A methionine on one of the target's strands stood out in this site, with aromatic side chains from the binder gathered around it and its backbone hydrogen-bonded to the binder's own. The target was a sporulation protein from Clostridia, possibly a single domain of it, and the binder was a 116-residue nanobody. All structures and binding changes described here were computed predictions, not experimental observations.

Target sequence: MREIVRDTALELELPAYVVYDMPHIELDGDRRILFERHHGILEYNDTRICIAARDTVVCIDGSGLRLCAMNATELSVAGEIESIVFEKRKSGG

Starting nanobody: EVQLVESGGGQVETGGSLRLSCQASGSLSSFDLMAWFRQRPGKEREFVATIKISDDSTTYGSSVKGRFTISRDNAKSTVYLQMNSLKPEDTAVYYCYAVEYYRQSWGQGTQVTVSS

Structure prediction before any mutation:
Amino acid sequence: MREIVRDTALELELPAYVVYDMPHIELDGDRRILFERHHGILEYNDTRICIAARDTVVCIDGSGLRLCAMNATELSVAGEIESIVFEKRKSGG
Amino acid sequence: EVQLVESGGGQVETGGSLRLSCQASGSLSSFDLMAWFRQRPGKEREFVATIKISDDSTTYGSSVKGRFTISRDNAKSTVYLQMNSLKPEDTAVYYCYAVEYYRQSWGQGTQVTVSS
């Protein structure tokens, strides 16, 4: 057989976000964020929420910010979102 | 491998008080943030209160502000939630939550039941 059907190769091709636990973020305008694959909340008040991810920290600034729902892997934030900034995680953590 | 163990839940009448405790297996000084969440029947987990370990700053959910107080005792490696003026809508499983070095941990939860 000169060609190989790669069924096992397809099983080995995983998306980067599965292999590396990368965050997935969905925005509904400037009013709501769904955040998947978070590593927890580093800061929380009504003007600022900072969410850890594998290689970055996502800091949300705005007003009336609140956590709507949260579980081990997903959370959602509602409010008036003014900026979203991606920062590097601190080394040694 | 941080373990969080909640205690202090129970049944109480409307207007009553309870104090929840969450004991961590390690020093609190290593945590970035500790918090309480709750899950009411048929609902997703919702935020209740948080304390930032570095400076003791606190934030509360709007439905509990003025009635609940989060605090800590570093010597006992324990975070508390003082719940006053309890209402039936406060009935939930209450979960302790902590983040250390970008790792989050949840406790197993303690049931609070507020009867009318």

Numbering ran sequentially along each chain, without an antibody scheme. The methionine was target Met70, which met binder Phe37, Tyr97 and Trp106 and paired its backbone with that of binder Arg45. The target stretch from His38 to Asn45 received residues from all three CDR loops. The starting nanobody served as the first template, meaning the best design so far, on which a variant was built and against which it was judged.

The T50Y variant was predicted to bind far less strongly. Binder Thr50, in CDR2, had only grazed target Tyr44, and with tyrosine there the complex could not be modelled reliably. A large ring may not have fitted so close to the target, and the edit was dropped.

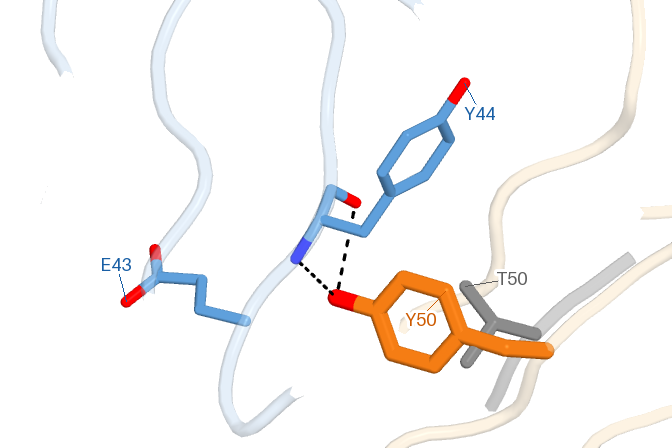
T50Y beside target Glu43 and Tyr44, with the old side chain in gray, the new one in orange and target residues in blue. Only one of the repeated predictions is pictured each time, with dashes for its possible hydrogen bonds; the description keeps to bonds found in a majority of the models.

Swapping in T50W was expected to leave the nanobody a much weaker binder. The light touch on target Tyr44 again gave way to an uncertain binding geometry. Both aromatic replacements pointed to limited room at this position, and the template kept its threonine.

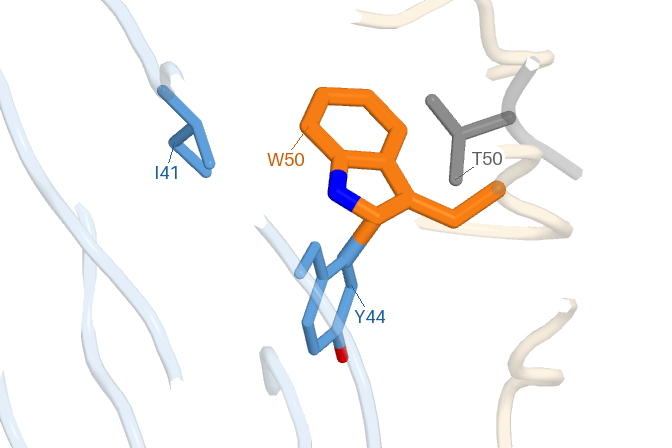
T50W with target Ile41 and Tyr44.

My read on T59S, from the prediction, was probably no real difference in affinity. Binder Thr59, in CDR2, had hydrogen-bonded to the backbone of target Tyr44 and rested against Asn45. Serine lost that bond but touched both residues, and a salt bridge appeared between binder Lys52 and target Glu43. These changes may have cancelled out or simply mattered little. The template stayed as it was.

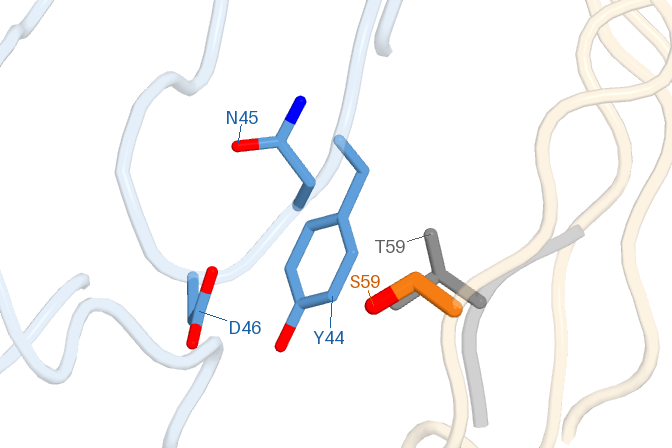
T59S with target Tyr44, Asn45 and Asp46.

The F31L variant was predicted to bind about as strongly as the template. Neither side chain at this CDR1 position kept steady contact with the target, which probably explained the indifference. Elsewhere, binder Lys52 bridged to target Glu43 and binder Tyr102 reached target Val57, while binder Glu44 left target Ala69. The edit was not kept.

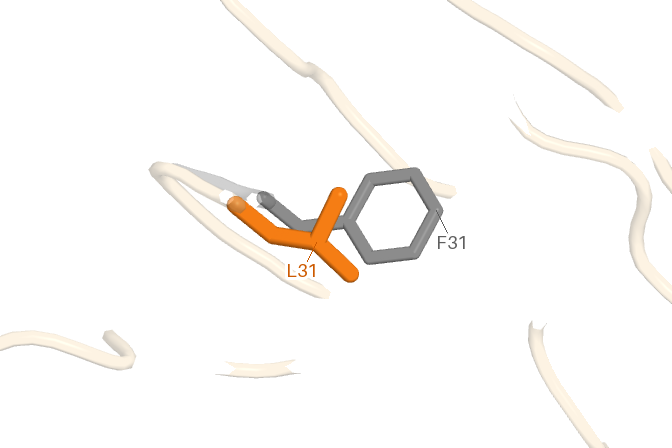
F31L, with no target residue near enough to be drawn.

Putting in D32F left a weaker binder in the computation. Binder Asp32, in CDR1, had lain against target Leu42. Phenylalanine might seem a more natural partner for leucine, but the variant yielded no dependable arrangement of the complex. I inferred that the spot could not readily take a bulky ring. Aspartate stayed.

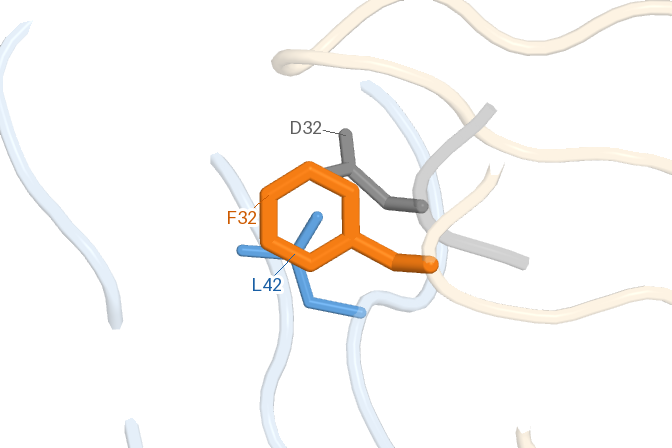
D32F next to target Leu42.

For V99M, my read of the model was probably a gain in affinity. Binder Val99, in CDR3, had touched only target Gly40, whereas methionine extended across Gly40, Ile41 and Leu42. Its longer, flexible side chain seemed to cover nonpolar surface beyond the reach of valine. Binder Gln104 lost its hydrogen bond to the backbone of target Ala72. The bridge from binder Lys52 to target Glu43 also formed, though it had appeared before without a net benefit. This variant became the template.

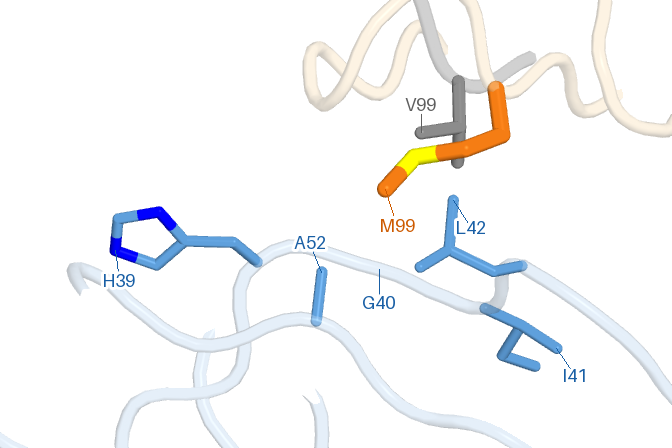
V99M among target His39, Gly40, Ile41, Leu42 and Ala52.

The S57R variant was predicted to bind less strongly than the new template. Binder Ser57, in CDR2, had made no lasting contact, and arginine only brushed target Asn45. The long, charged side chain gained no salt bridge, but the contacts did not really explain the loss. Serine was retained.

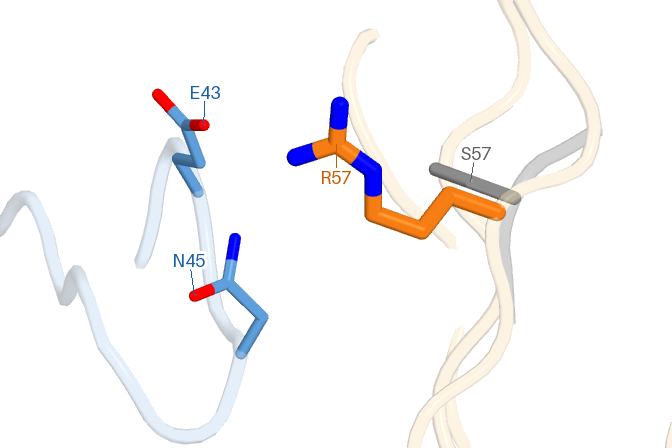
S57R with target Glu43 and Asn45.

Swapping in Y97T was expected to weaken binding greatly. Binder Tyr97, at the base of CDR3, had both hydrogen-bonded to the backbone of target Ile41 and pressed against Met70. The threonine variant could not be placed on the target with confidence and was discarded. Threonine also has a hydroxyl, but it presumably lacked the reach to link those parts of the site.

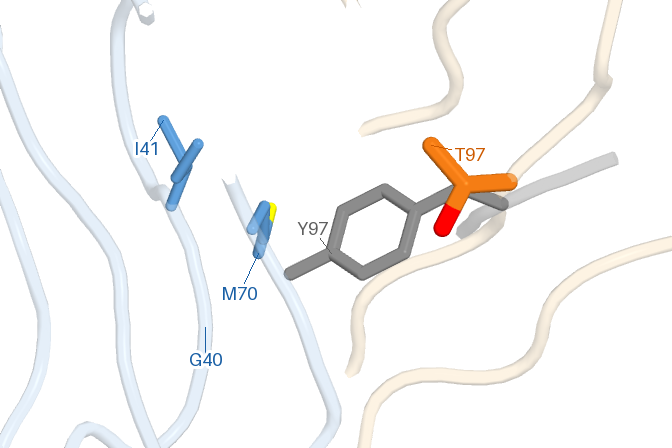
Y97T with target Gly40, Ile41 and Met70.

On Y102H, the prediction read as a probable loss in affinity. In the template, binder Tyr102 of CDR3 lay against target Leu42, Val57, Arg89 and Lys90 and hydrogen-bonded to the Lys90 backbone. Histidine engaged only Arg89, through packing and a hydrogen bond, and the backbone pairing of binder Arg45 with target Met70 also disappeared. The smaller, more polar ring apparently covered this partly hydrophobic patch less well, so tyrosine remained.

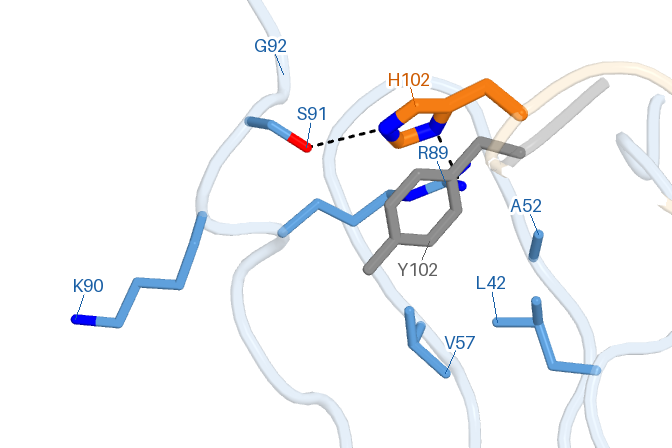
Y102H with nearby target residues, including Leu42, Val57, Arg89 and Lys90.

The Y101V variant was computed to bind less strongly. Binder Tyr101, in CDR3, had touched target Gly92, near the end of the chain, and hydrogen-bonded to its backbone. Valine kept the touch, but its side chain could not make the bond. That was the visible difference, although it did not establish the cause. The edit was set aside.

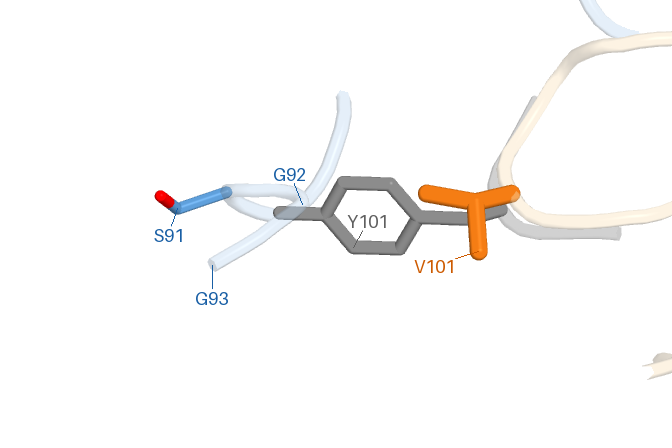
Y101V near target Ser91, Gly92 and Gly93.

Swapping in Y101A was predicted to make the nanobody a stronger binder. Alanine gave up all steady contact with the target, including the bond to Gly92, while binder Leu33 gained contact with target Leu42. Losing that bond therefore could not by itself explain the valine result. A small side chain may have let the loops settle in a way that bulky tyrosine and branched valine did not. The template now carried both V99M and Y101A.

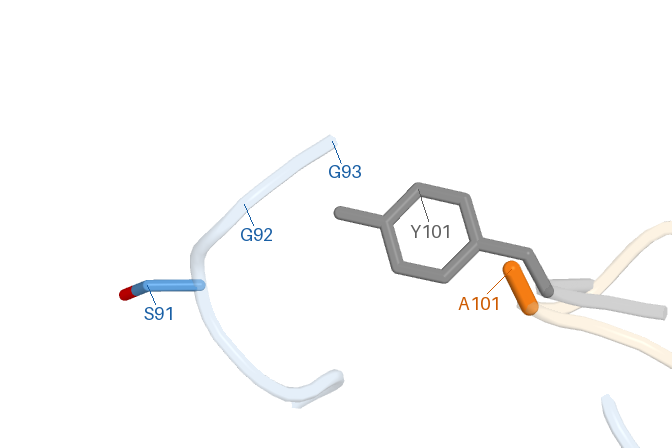
Y101A near target Ser91, Gly92 and Gly93.

My read on Y102F was a probable drop in modelled affinity. Binder Tyr102 had been touching target Leu42 and Arg89, and phenylalanine preserved those contacts and added Val57. The hydrogen bond to the backbone of target Lys90, however, was gone. Since the edit removed only a hydroxyl, that group appeared to contribute something the ring alone could not. The template kept tyrosine.

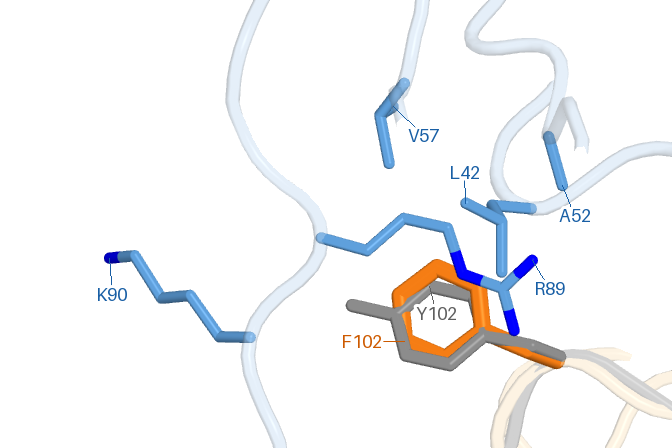
Y102F with target Leu42, Ala52, Val57, Arg89 and Lys90.

The Y97I variant was predicted to bind far less strongly, and it gave no trustworthy model of the complex. Isoleucine was hydrophobic enough to suit target Met70 in principle, but it had neither tyrosine's flat ring nor a hydroxyl for the backbone of target Ile41. Together with the threonine result, this suggested that a short, branched side chain would not serve here, whether polar or not. The edit was rejected.

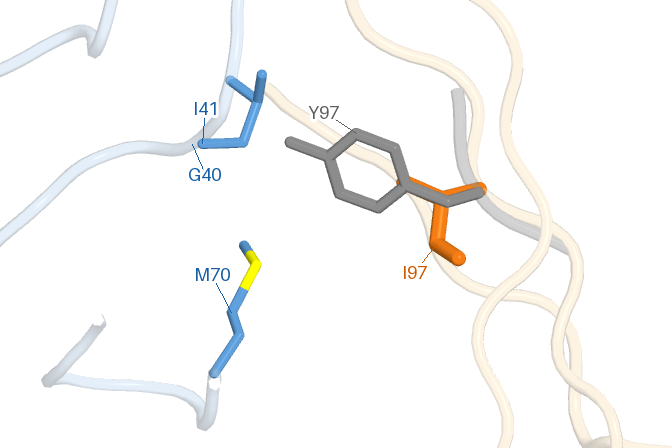
Y97I laid onto the earlier design's pose, with target Gly40, Ile41 and Met70.

Introducing L33F left the nanobody a weaker binder in the model. Binder Leu33, in CDR1, had sat against target Ile41, Leu42 and Glu43, and phenylalanine kept these and also reached Tyr44. At the same time, binder Thr50 lost its contact with target Tyr44, and binder Lys52 lost its bridge to target Glu43. The ring seemed to gain surface by displacing its neighbours, and leucine was kept.

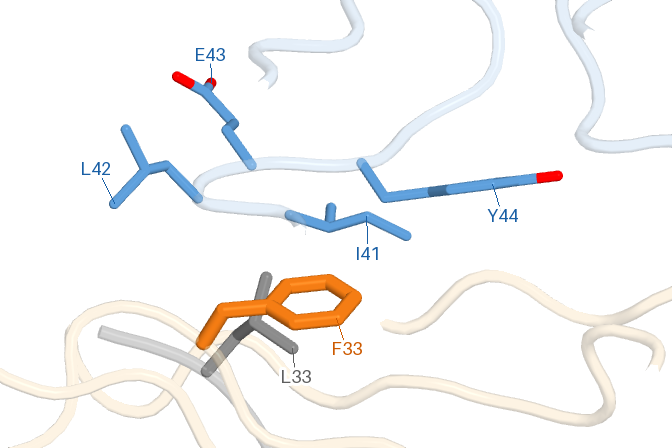
L33F along target Ile41, Leu42, Glu43 and Tyr44.

For D32N, I read the prediction as probably no real change in affinity. Binder Asp32 only skimmed target Leu42 in this template, and asparagine rested on it more fully. The negative charge thus looked dispensable, and the earlier trouble with phenylalanine more likely came from size or lost polarity. The template was unchanged.

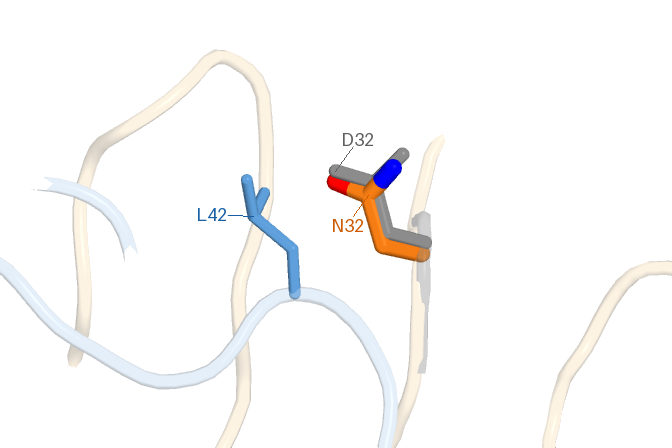
D32N next to target Leu42.

The L33N variant was expected to bind far less strongly. Asparagine exchanged leucine's packing against target Ile41, Leu42 and Glu43 for hydrogen bonds to the backbone of Ile41 and Leu42. Binder Thr50 came away from target Tyr44, binder Lys52 from target Glu43, and binder Met99 from target Ile41. The new bonds probably could not repay the cost of burying an amide and loosening the surrounding contacts. The edit was not carried forward.

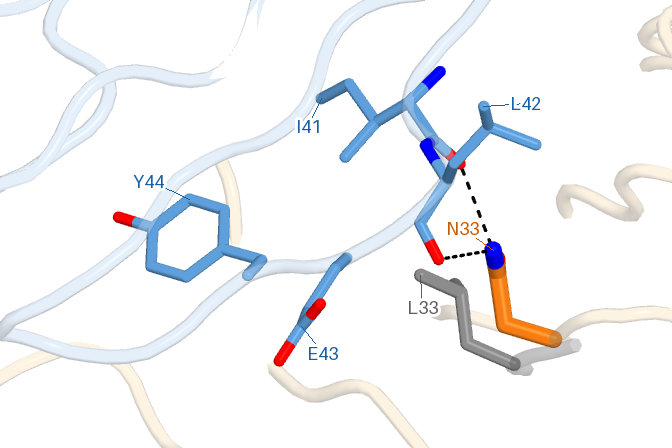
L33N along target Ile41, Leu42, Glu43 and Tyr44.

The best design overall was the starting nanobody with V99M and Y101A. It was predicted to bind far better than the start, and its interface was modelled with moderate confidence.

Final nanobody: EVQLVESGGGQVETGGSLRLSCQASGSLSSFDLMAWFRQRPGKEREFVATIKISDDSTTYGSSVKGRFTISRDNAKSTVYLQMNSLKPEDTAVYYCYAMEAYRQSWGQGTQVTVSS

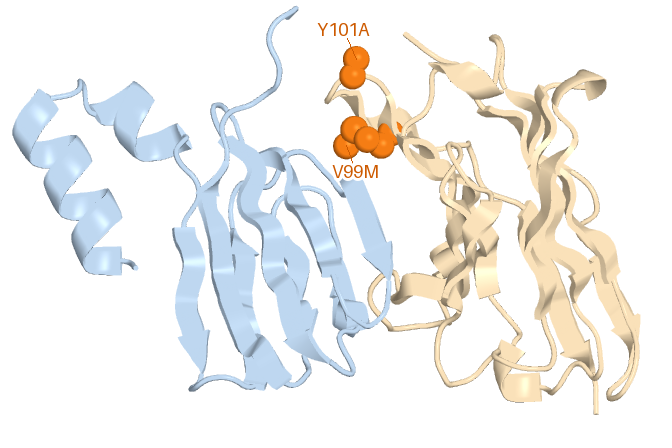
The whole final complex, with the target in pale blue, the binder in pale orange and the side chains changed by V99M and Y101A as orange spheres.

The predictions favored a binder that covered the target from Gly40 to Glu43 with well-fitted aliphatic side chains, namely leucine at binder position 33 and methionine at 99. They also favored tyrosines at binder positions 97 and 102, each combining ring packing with a hydrogen bond to the target backbone, at Ile41 and Lys90 respectively. Around these, binder Phe37, Phe47 and Trp106 covered target Tyr44, Leu67 and Met70, binder Arg45 paired with the Met70 backbone, and binder Lys52 bridged to target Glu43, although no edit tested those positions.

Alanine was preferred at binder position 101, while modest edits at 31, 32 and 59 made little difference. The predictions argued against aromatic rings at binder positions 32, 33 and 50, arginine at 57 and valine at 101. They also disfavored giving up the reach or hydroxyl of either anchoring tyrosine, or trading the nonpolar fit of binder Leu33 for hydrogen bonds.